The target is the bacterial enzyme 1-(5-phosphoribosyl)-5-((5-phosphoribosylamino)methylideneamino)imidazole-4-carboxamide isomerase, possibly just one domain of it, and the binder is a 120-residue nanobody. All structures and binding outcomes here are computed rather than measured.

Target sequence: MQIQEIPIQQVLLIRQQVMWPDKDLDFVKVPGDEEAIHLGLIDGGQLKSVISLFQENQSMQFRKFATLESEQGKGYGTSLLKHVFEQCSQPDIQLIWCHARVLKAKFYEKFGMKKVGEAFLKNGIEYVKMEKSRS

Starting nanobody: DVQLVESGGGLVQPGGSLRLSCAASGDSFTFNLMGWYRQAPGKQRELVATILINGISGYADSVKGRFTISRDNAKNTVYLQMNSLRPEDTAVYYCNAVRFLPTGRYDEYWGQGTLVTVSS

Predicted complex (target, then binder):
Amino acid sequence: MQIQEIPIQQVLLIRQQVMWPDKDLDFVKVPGDEEAIHLGLIDGGQLKSVISLFQENQSMQFRKFATLESEQGKGYGTSLLKHVFEQCSQPDIQLIWCHARVLKAKFYEKFGMKKVGEAFLKNGIEYVKMEKSRS
Amino acid sequence: DVQLVESGGGLVQPGGSLRLSCAASGDSFTFNLMGWYRQAPGKQRELVATILINGISGYADSVKGRFTISRDNAKNTVYLQMNSLRPEDTAVYYCNAVRFLPTGRYDEYWGQGTLVTVSS
């Protein structure tokens, strides 16, 4: 297993395959993709899971965390997210956060993240901000 | 020491078809990712289609359903079948390839481009 920086077109492809298989690659772009750090987990020469990191000052947001559907349940997502938290232990990062689906919040709590503020609706789905501070 | 060479461009009427090819030379490895970009005069370069080594592929909205990307890993070659061509498909089409490095970085390679003109 190897975690590696990947080009934007690879992350777009995995986002599309996992999250919106009926949509084109333009649909799965997010603002700031060109400045983001995109990581992929590679096993057996194949890309298995992706995540995108958006740094603003000493804050790191992760978005679009996705594992190939055929490869889910094999620990790839957990391994990739663990790597992200290990990298964010460096002194220049004070906060890591995401907007998580409420139904997935317990997964992120296993990494030491906590809910912050009220849940909110986006397109009929409940989300909550989740954070982990360096302290 | 890696060169990507595009071919198959030209002049075609609206509704016509073309097949682009891009062959890699200079190295004996297989690329993790290959793809096609295009740039029309006065516009920014845009991703058209991309394909992983295992054949998983994706397309820009403007070409989905009309263009098909494929690759031959043994020949280090990527293809773009372009059907139902429109004047707005007129652009220089660039081949792109990515090789993952053991260091956790990647190398990216670009071809010189091939001109596609869709006009009566």

Residues are numbered sequentially along each chain, not by an antibody scheme. The starting design lies across a target helix, with nanobody L33, T50, L52 and I56 covering the stretch that bears Q9, Q10, L13 and Q17. Nanobody Y37 and N96 hydrogen-bond to target Q9. On one side, CDR3 runs along target residues Q4 to P7. On the other, nanobody Y59, D61 and K64 meet target residues D22 to D26. This design is the current lead until a candidate improves on it.

What happens with G104->T, in CDR3? Predicted affinity stays about the same. The glycine makes a backbone-to-backbone hydrogen bond with target E5, whereas threonine only brushes the target from Q2 to E5. That bond appears dispensable, or its loss is offset. The current lead keeps its glycine.

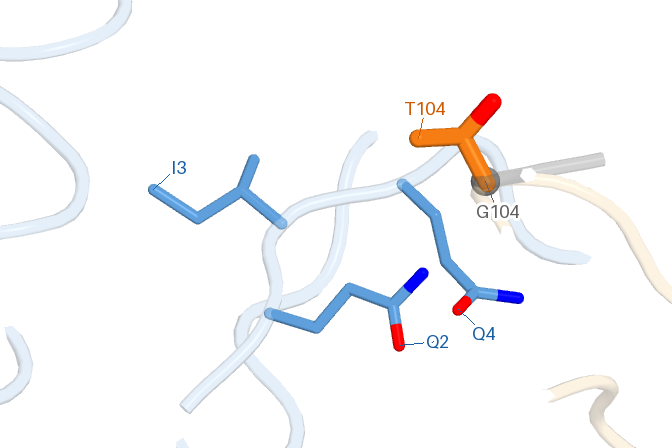
G104->T beside target Q2, I3 and Q4, with the old side chain in gray, the new one in orange and the target's residues in blue. In every panel, a dashed line is a polar contact in that particular model; a bond that most other predictions lack is treated as absent in the text.

How does N32->D, in CDR1, fare? Predicted affinity falls. The asparagine grazes target Q10 and G45, and with aspartate the complex cannot be modelled reliably. The two side chains are nearly the same size, so the negative charge is the likely problem, though no contact can be blamed. The mutation is dropped.

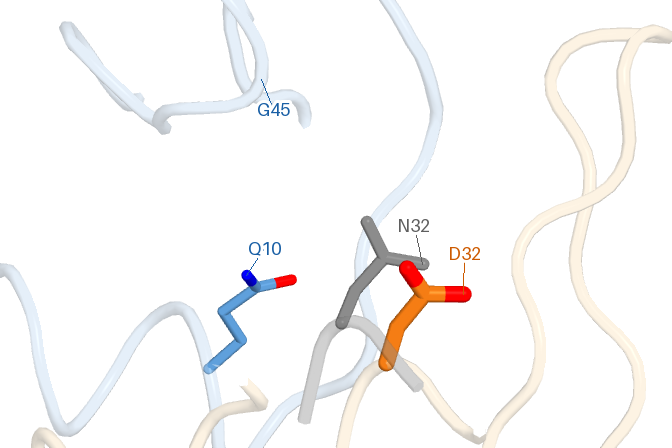
N32->D with target Q10 and G45.

What about F100->Q, in CDR3? The result is a large predicted loss. The phenylalanine rests against target Q4, I6, Q10 and I42, and the glutamine candidate has no dependable placement. A long polar side chain may sit poorly beside two isoleucines, but that is conjecture without a structure to trust. F100 stays.

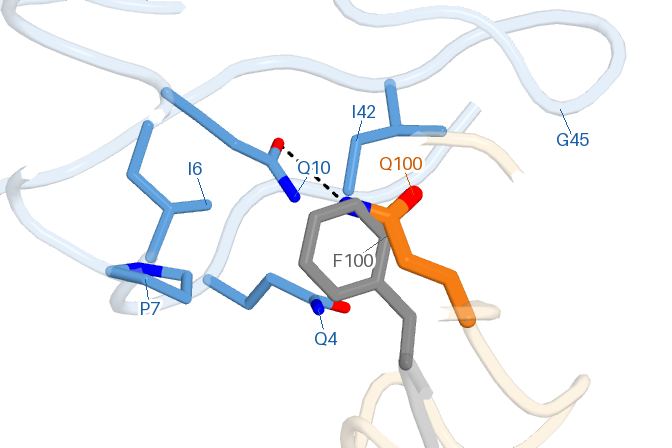
F100->Q among target Q4, I6, P7, Q10, I42 and G45.

What does S57->D do in CDR2? Predicted affinity rises. Serine and aspartate both make only glancing contact with target L13, Q16 and Q17. Elsewhere, the backbone of nanobody G104 gains a hydrogen bond to target Q4, while nanobody K64 loses one to the backbone of target D22. These contacts do not explain the gain. The candidate becomes the current lead.

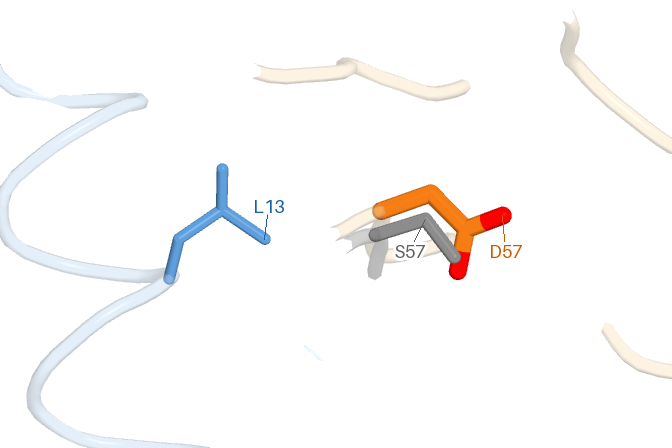
S57->D next to target L13.

How does the current lead take G104->H? It is expected to be a weaker binder. Histidine hydrogen-bonds to target Q2 and leans on Q2 and Q4, but the glycine's backbone bonds to Q4 and E5 disappear, and nanobody T50 loses contact with target Q9. Since threonine gives up the E5 bond at no apparent cost, the bulkier ring may be disturbing how the loop lies. Glycine is retained.

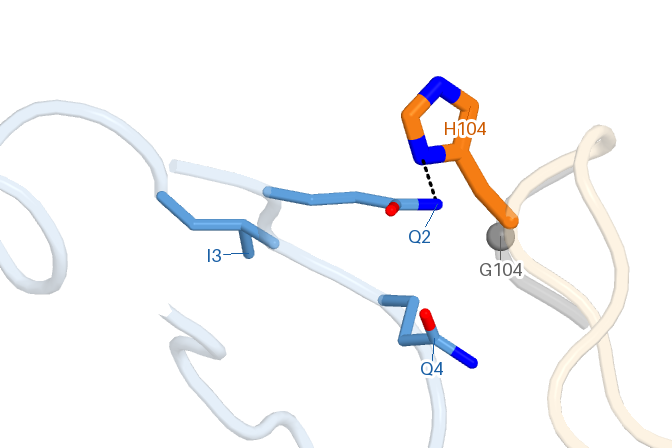
G104->H with target Q2, I3 and Q4.

What follows from N96->D, at the base of CDR3? There is no real change in predicted affinity. Aspartate preserves the hydrogen bond to target Q9, whose amide can donate to either side chain. Nanobody F100 loses contact with target Q10, to little effect. The mutation is not adopted.

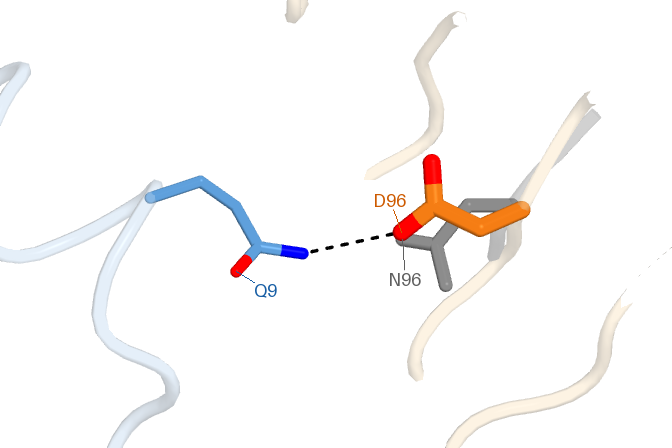
N96->D beside target Q9.

What comes of N54->Q, in CDR2? Predicted affinity increases. Asparagine scarcely reaches target Q46, while glutamine lies against it and hydrogen-bonds to the backbone of target L47. One extra methylene seems to bring the amide within reach of this strand. Nanobody I56 also picks up target L68, and K64 regains its bond to target D22. Around target Q9, nanobody Y37 gains packing while L33, T50 and N96 lose their contacts. The current lead now carries N54->Q/S57->D.

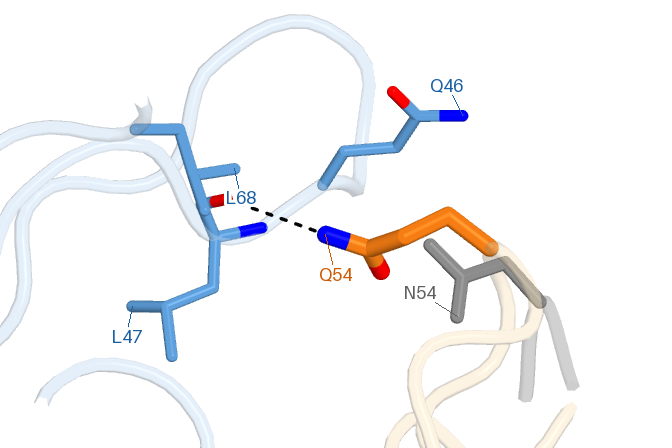
N54->Q with target Q46, L47 and L68.

Where does P102->E, in CDR3, leave the design? Predicted affinity is essentially unchanged. Proline and glutamate both just skim target Q2. Exchanging a rigid ring for a flexible acid matters little, probably because the side chain is mostly in solvent. Proline remains.

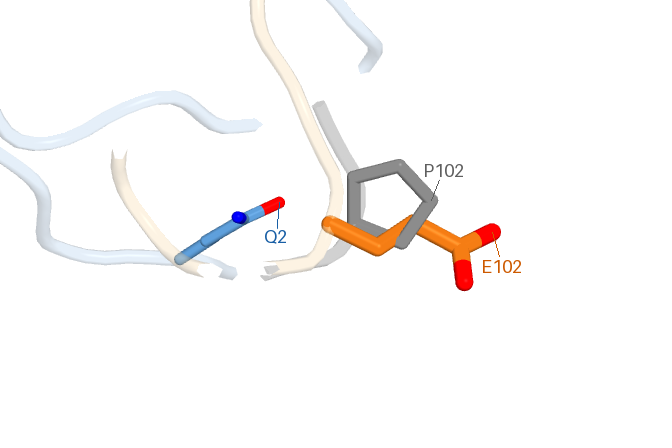
P102->E near target Q2.

What is the effect of Y59->I, at the end of CDR2? Predicted affinity decreases. Tyrosine 59 makes a backbone-to-backbone hydrogen bond with target L25, whereas isoleucine keeps no lasting contact. Nanobody D61 also loses its backbone bond to target D26, and nanobody Y37 and L47 stop packing against target Q9. Any residue has a backbone, so the tyrosine side chain presumably helps hold this one in position. The candidate is set aside.

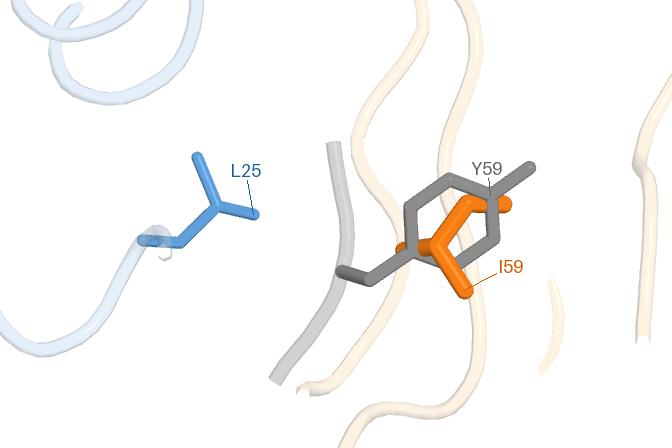
Y59->I beside target L25.

What happens with N32->I? This is a predicted gain. The asparagine lightly touches target Q10 and G45, and isoleucine extends that light contact to target I42 and L47. Those nonpolar neighbors may explain why isoleucine suits a position where aspartate does not. Nanobody I56 gains contact with target L13, and the backbone of D57 bonds to target Q16. These changes seem to outweigh the loss of Y37's packing against target Q9 and of K64's bonds to target D22 and K23. The current lead becomes N32->I/N54->Q/S57->D.

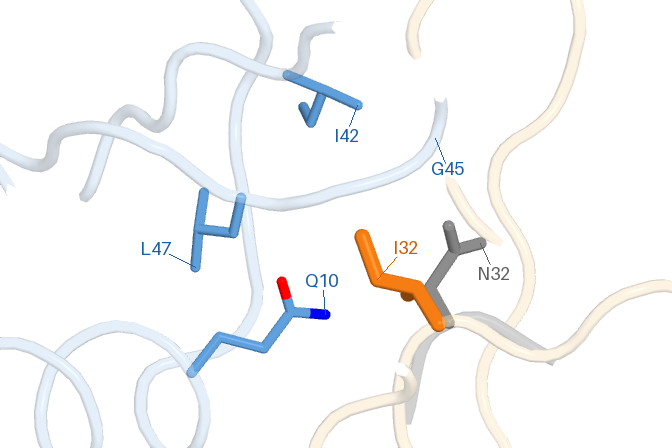
N32->I with target Q10, I42, G45 and L47.

How does Y59->L fare? Predicted affinity falls sharply. The backbone bond to target L25 gives way to faint contact with D24 and L25. Nanobody D57 and D61 lose their backbone bonds to target Q16 and D26, and I56 lets go of target L13. Gains by nanobody I32 at target Q10 and K64 at target D22 do not compensate. Both aliphatic replacements break the L25 and D26 bonds, which suggests that hydrophobicity alone cannot do the tyrosine's job. Y59 is kept.

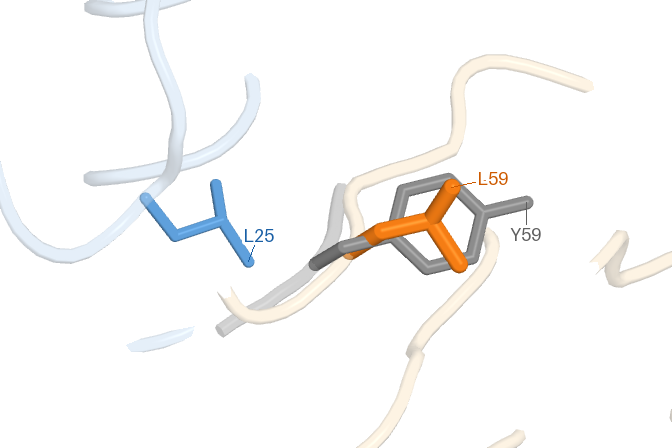
Y59->L beside target L25.

And D57->L? The candidate is expected to be a much weaker binder. The aspartate's backbone bond to target Q16 is gone, and leucine only grazes L13 and Q16. Nanobody I56 loses target L13, and K64 loses its packing against target K23. With aspartate ahead of both serine and leucine, a short acidic side chain may help CDR2 settle against the helix. D57 stays.

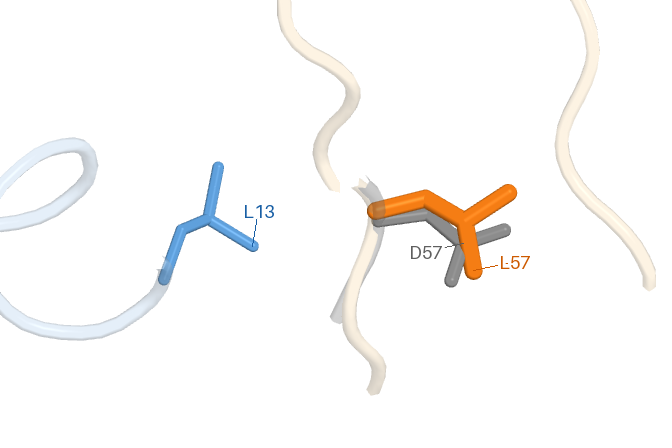
D57->L next to target L13.

What does I56->L, a swap of isomers in CDR2, do? It brings a large predicted loss. Isoleucine touches target L13, Q17 and L68, and leucine keeps Q17 and L68 but misses L13. The neighboring D57 loses its bond to target Q16. Nanobody L33 and Y37 gain packing at target Q9, and K64 bonds to target K23, without rescuing the design. The branch close to isoleucine's backbone probably supplies the shape that fits against L13. The current lead stands.

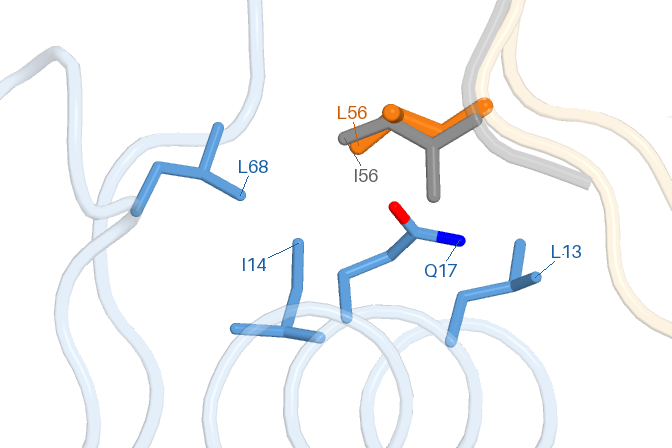
I56->L among target L13, I14, Q17 and L68.

What about L52->F, also in CDR2? Predicted affinity holds roughly level. Leucine contacts target Q10, L13 and L47, while phenylalanine keeps Q10 and L47 and the whole binder shifts. Nanobody T50 loses target L13, which the nanobody's own L47 picks up, and I32 settles against target G45. Nanobody Y37 trades its hydrogen bond to target Q9 for packing, and Q54 loses its bond to target L47. The larger ring seems to redistribute contacts without net benefit, and leucine is retained.

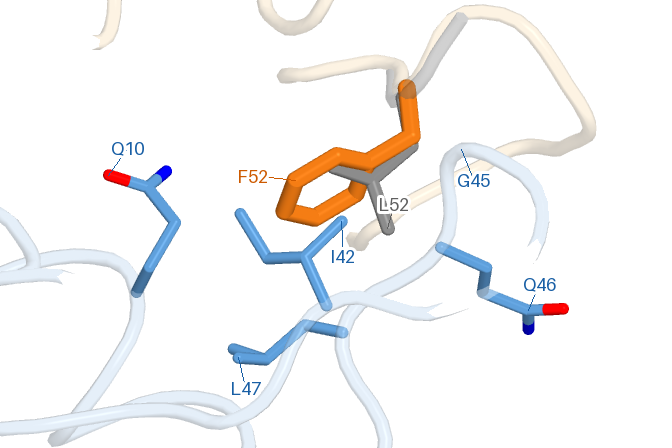
L52->F with target Q10, I42, G45, Q46 and L47, the old binder laid onto the new pose.

What results from F100->S? Predicted affinity rises. Phenylalanine lies against target Q4, I6 and I42, and serine hardly reaches Q4 and I42. However, nanobody I32 now packs against target I42, and the backbone of nanobody L101 bonds to target Q2. A small residue may leave room for both, which the longer glutamine might not. Glutamine was tried before I32 was present, though, so size and context cannot be separated. This candidate becomes the current lead.

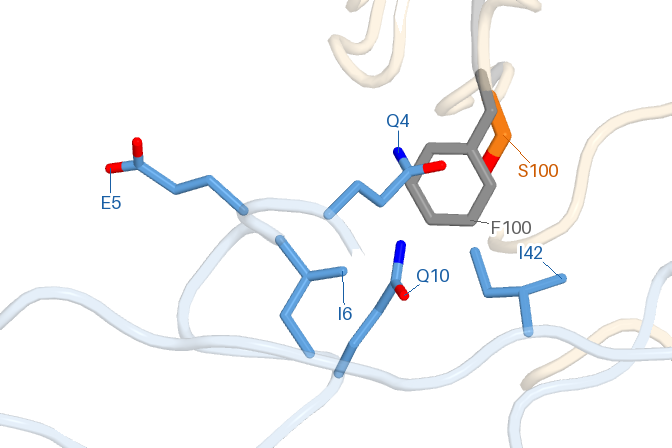
F100->S with target Q4, E5, I6, Q10 and I42.

How does the design respond to L101->R, in CDR3? Predicted affinity barely moves. Both residues bond to target Q2 through their backbone, so the side chain appears to matter little. The mutation is not carried forward.

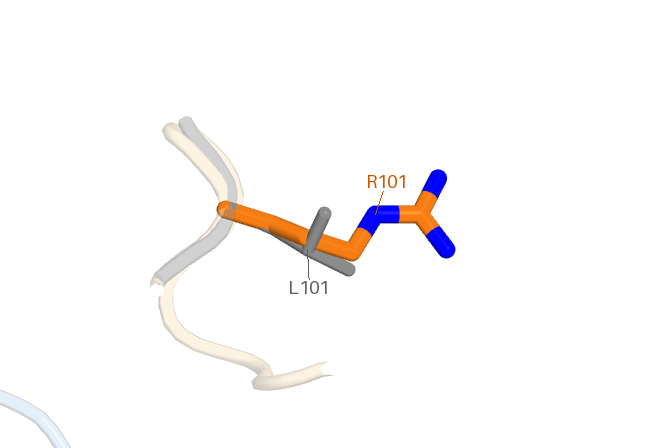
L101->R, with no target residue close enough to be drawn.

What does G104->T do in the current lead? Once again, there is neither a predicted gain nor a loss. The glycine now only brushes target Q2, Q4 and E5, and threonine is similarly loose against I3, Q4 and E5. Nanobody S100 gains a hydrogen bond to target Q2, and the backbones of L101 and T103 bond to target Q4 while that of R105 lets go. CDR3 seems to have several comparable ways to meet this strand. Glycine stays.

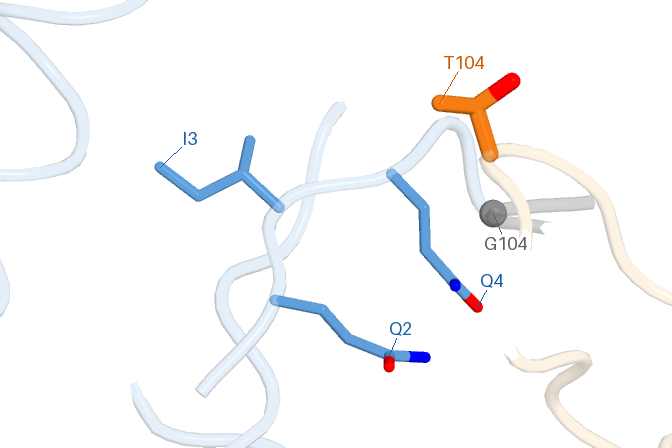
G104->T in the current lead, beside target Q2, I3 and Q4.

The best design overall carries N32->I/N54->Q/S57->D/F100->S. It is expected to be a much stronger binder than the starting nanobody, and its interface is modelled with confidence.

Final nanobody: DVQLVESGGGLVQPGGSLRLSCAASGDSFTFILMGWYRQAPGKQRELVATILIQGIDGYADSVKGRFTISRDNAKNTVYLQMNSLRPEDTAVYYCNAVRSLPTGRYDEYWGQGTLVTVSS

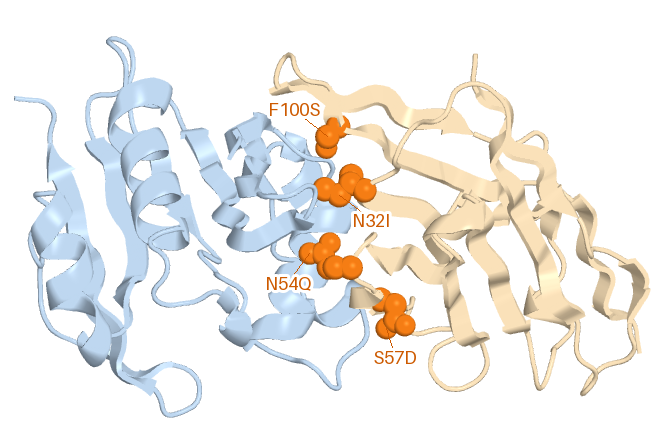
The whole final complex, with the target in pale blue, the binder in pale orange and the side chains that differ from the start as orange spheres.

What does this target want from a binder? The predictions favor close nonpolar cover of target L13 by nanobody T50, L52 and I56, with isoleucine clearly preferred to leucine at 56. They favor aspartate at nanobody position 57, whose backbone meets target Q16, and tyrosine at 59, whose backbone pairs with target L25. Toward the target's strands, they favor glutamine at 54 to reach Q46 and L47, and isoleucine at 32 against I42, together with a small serine at 100.

Nanobody Y37 and L47 hold target Q9, and V98 and Y106 cover target P7, though none of these was varied. CDR3 binds target Q2 and Q4 through its backbone and tolerates charged side chains at 101 and 102. The predictions argue against aspartate at 32, leucine at 56 or 57, isoleucine or leucine at 59 and, in the backgrounds tried, glutamine at 100 and histidine at 104.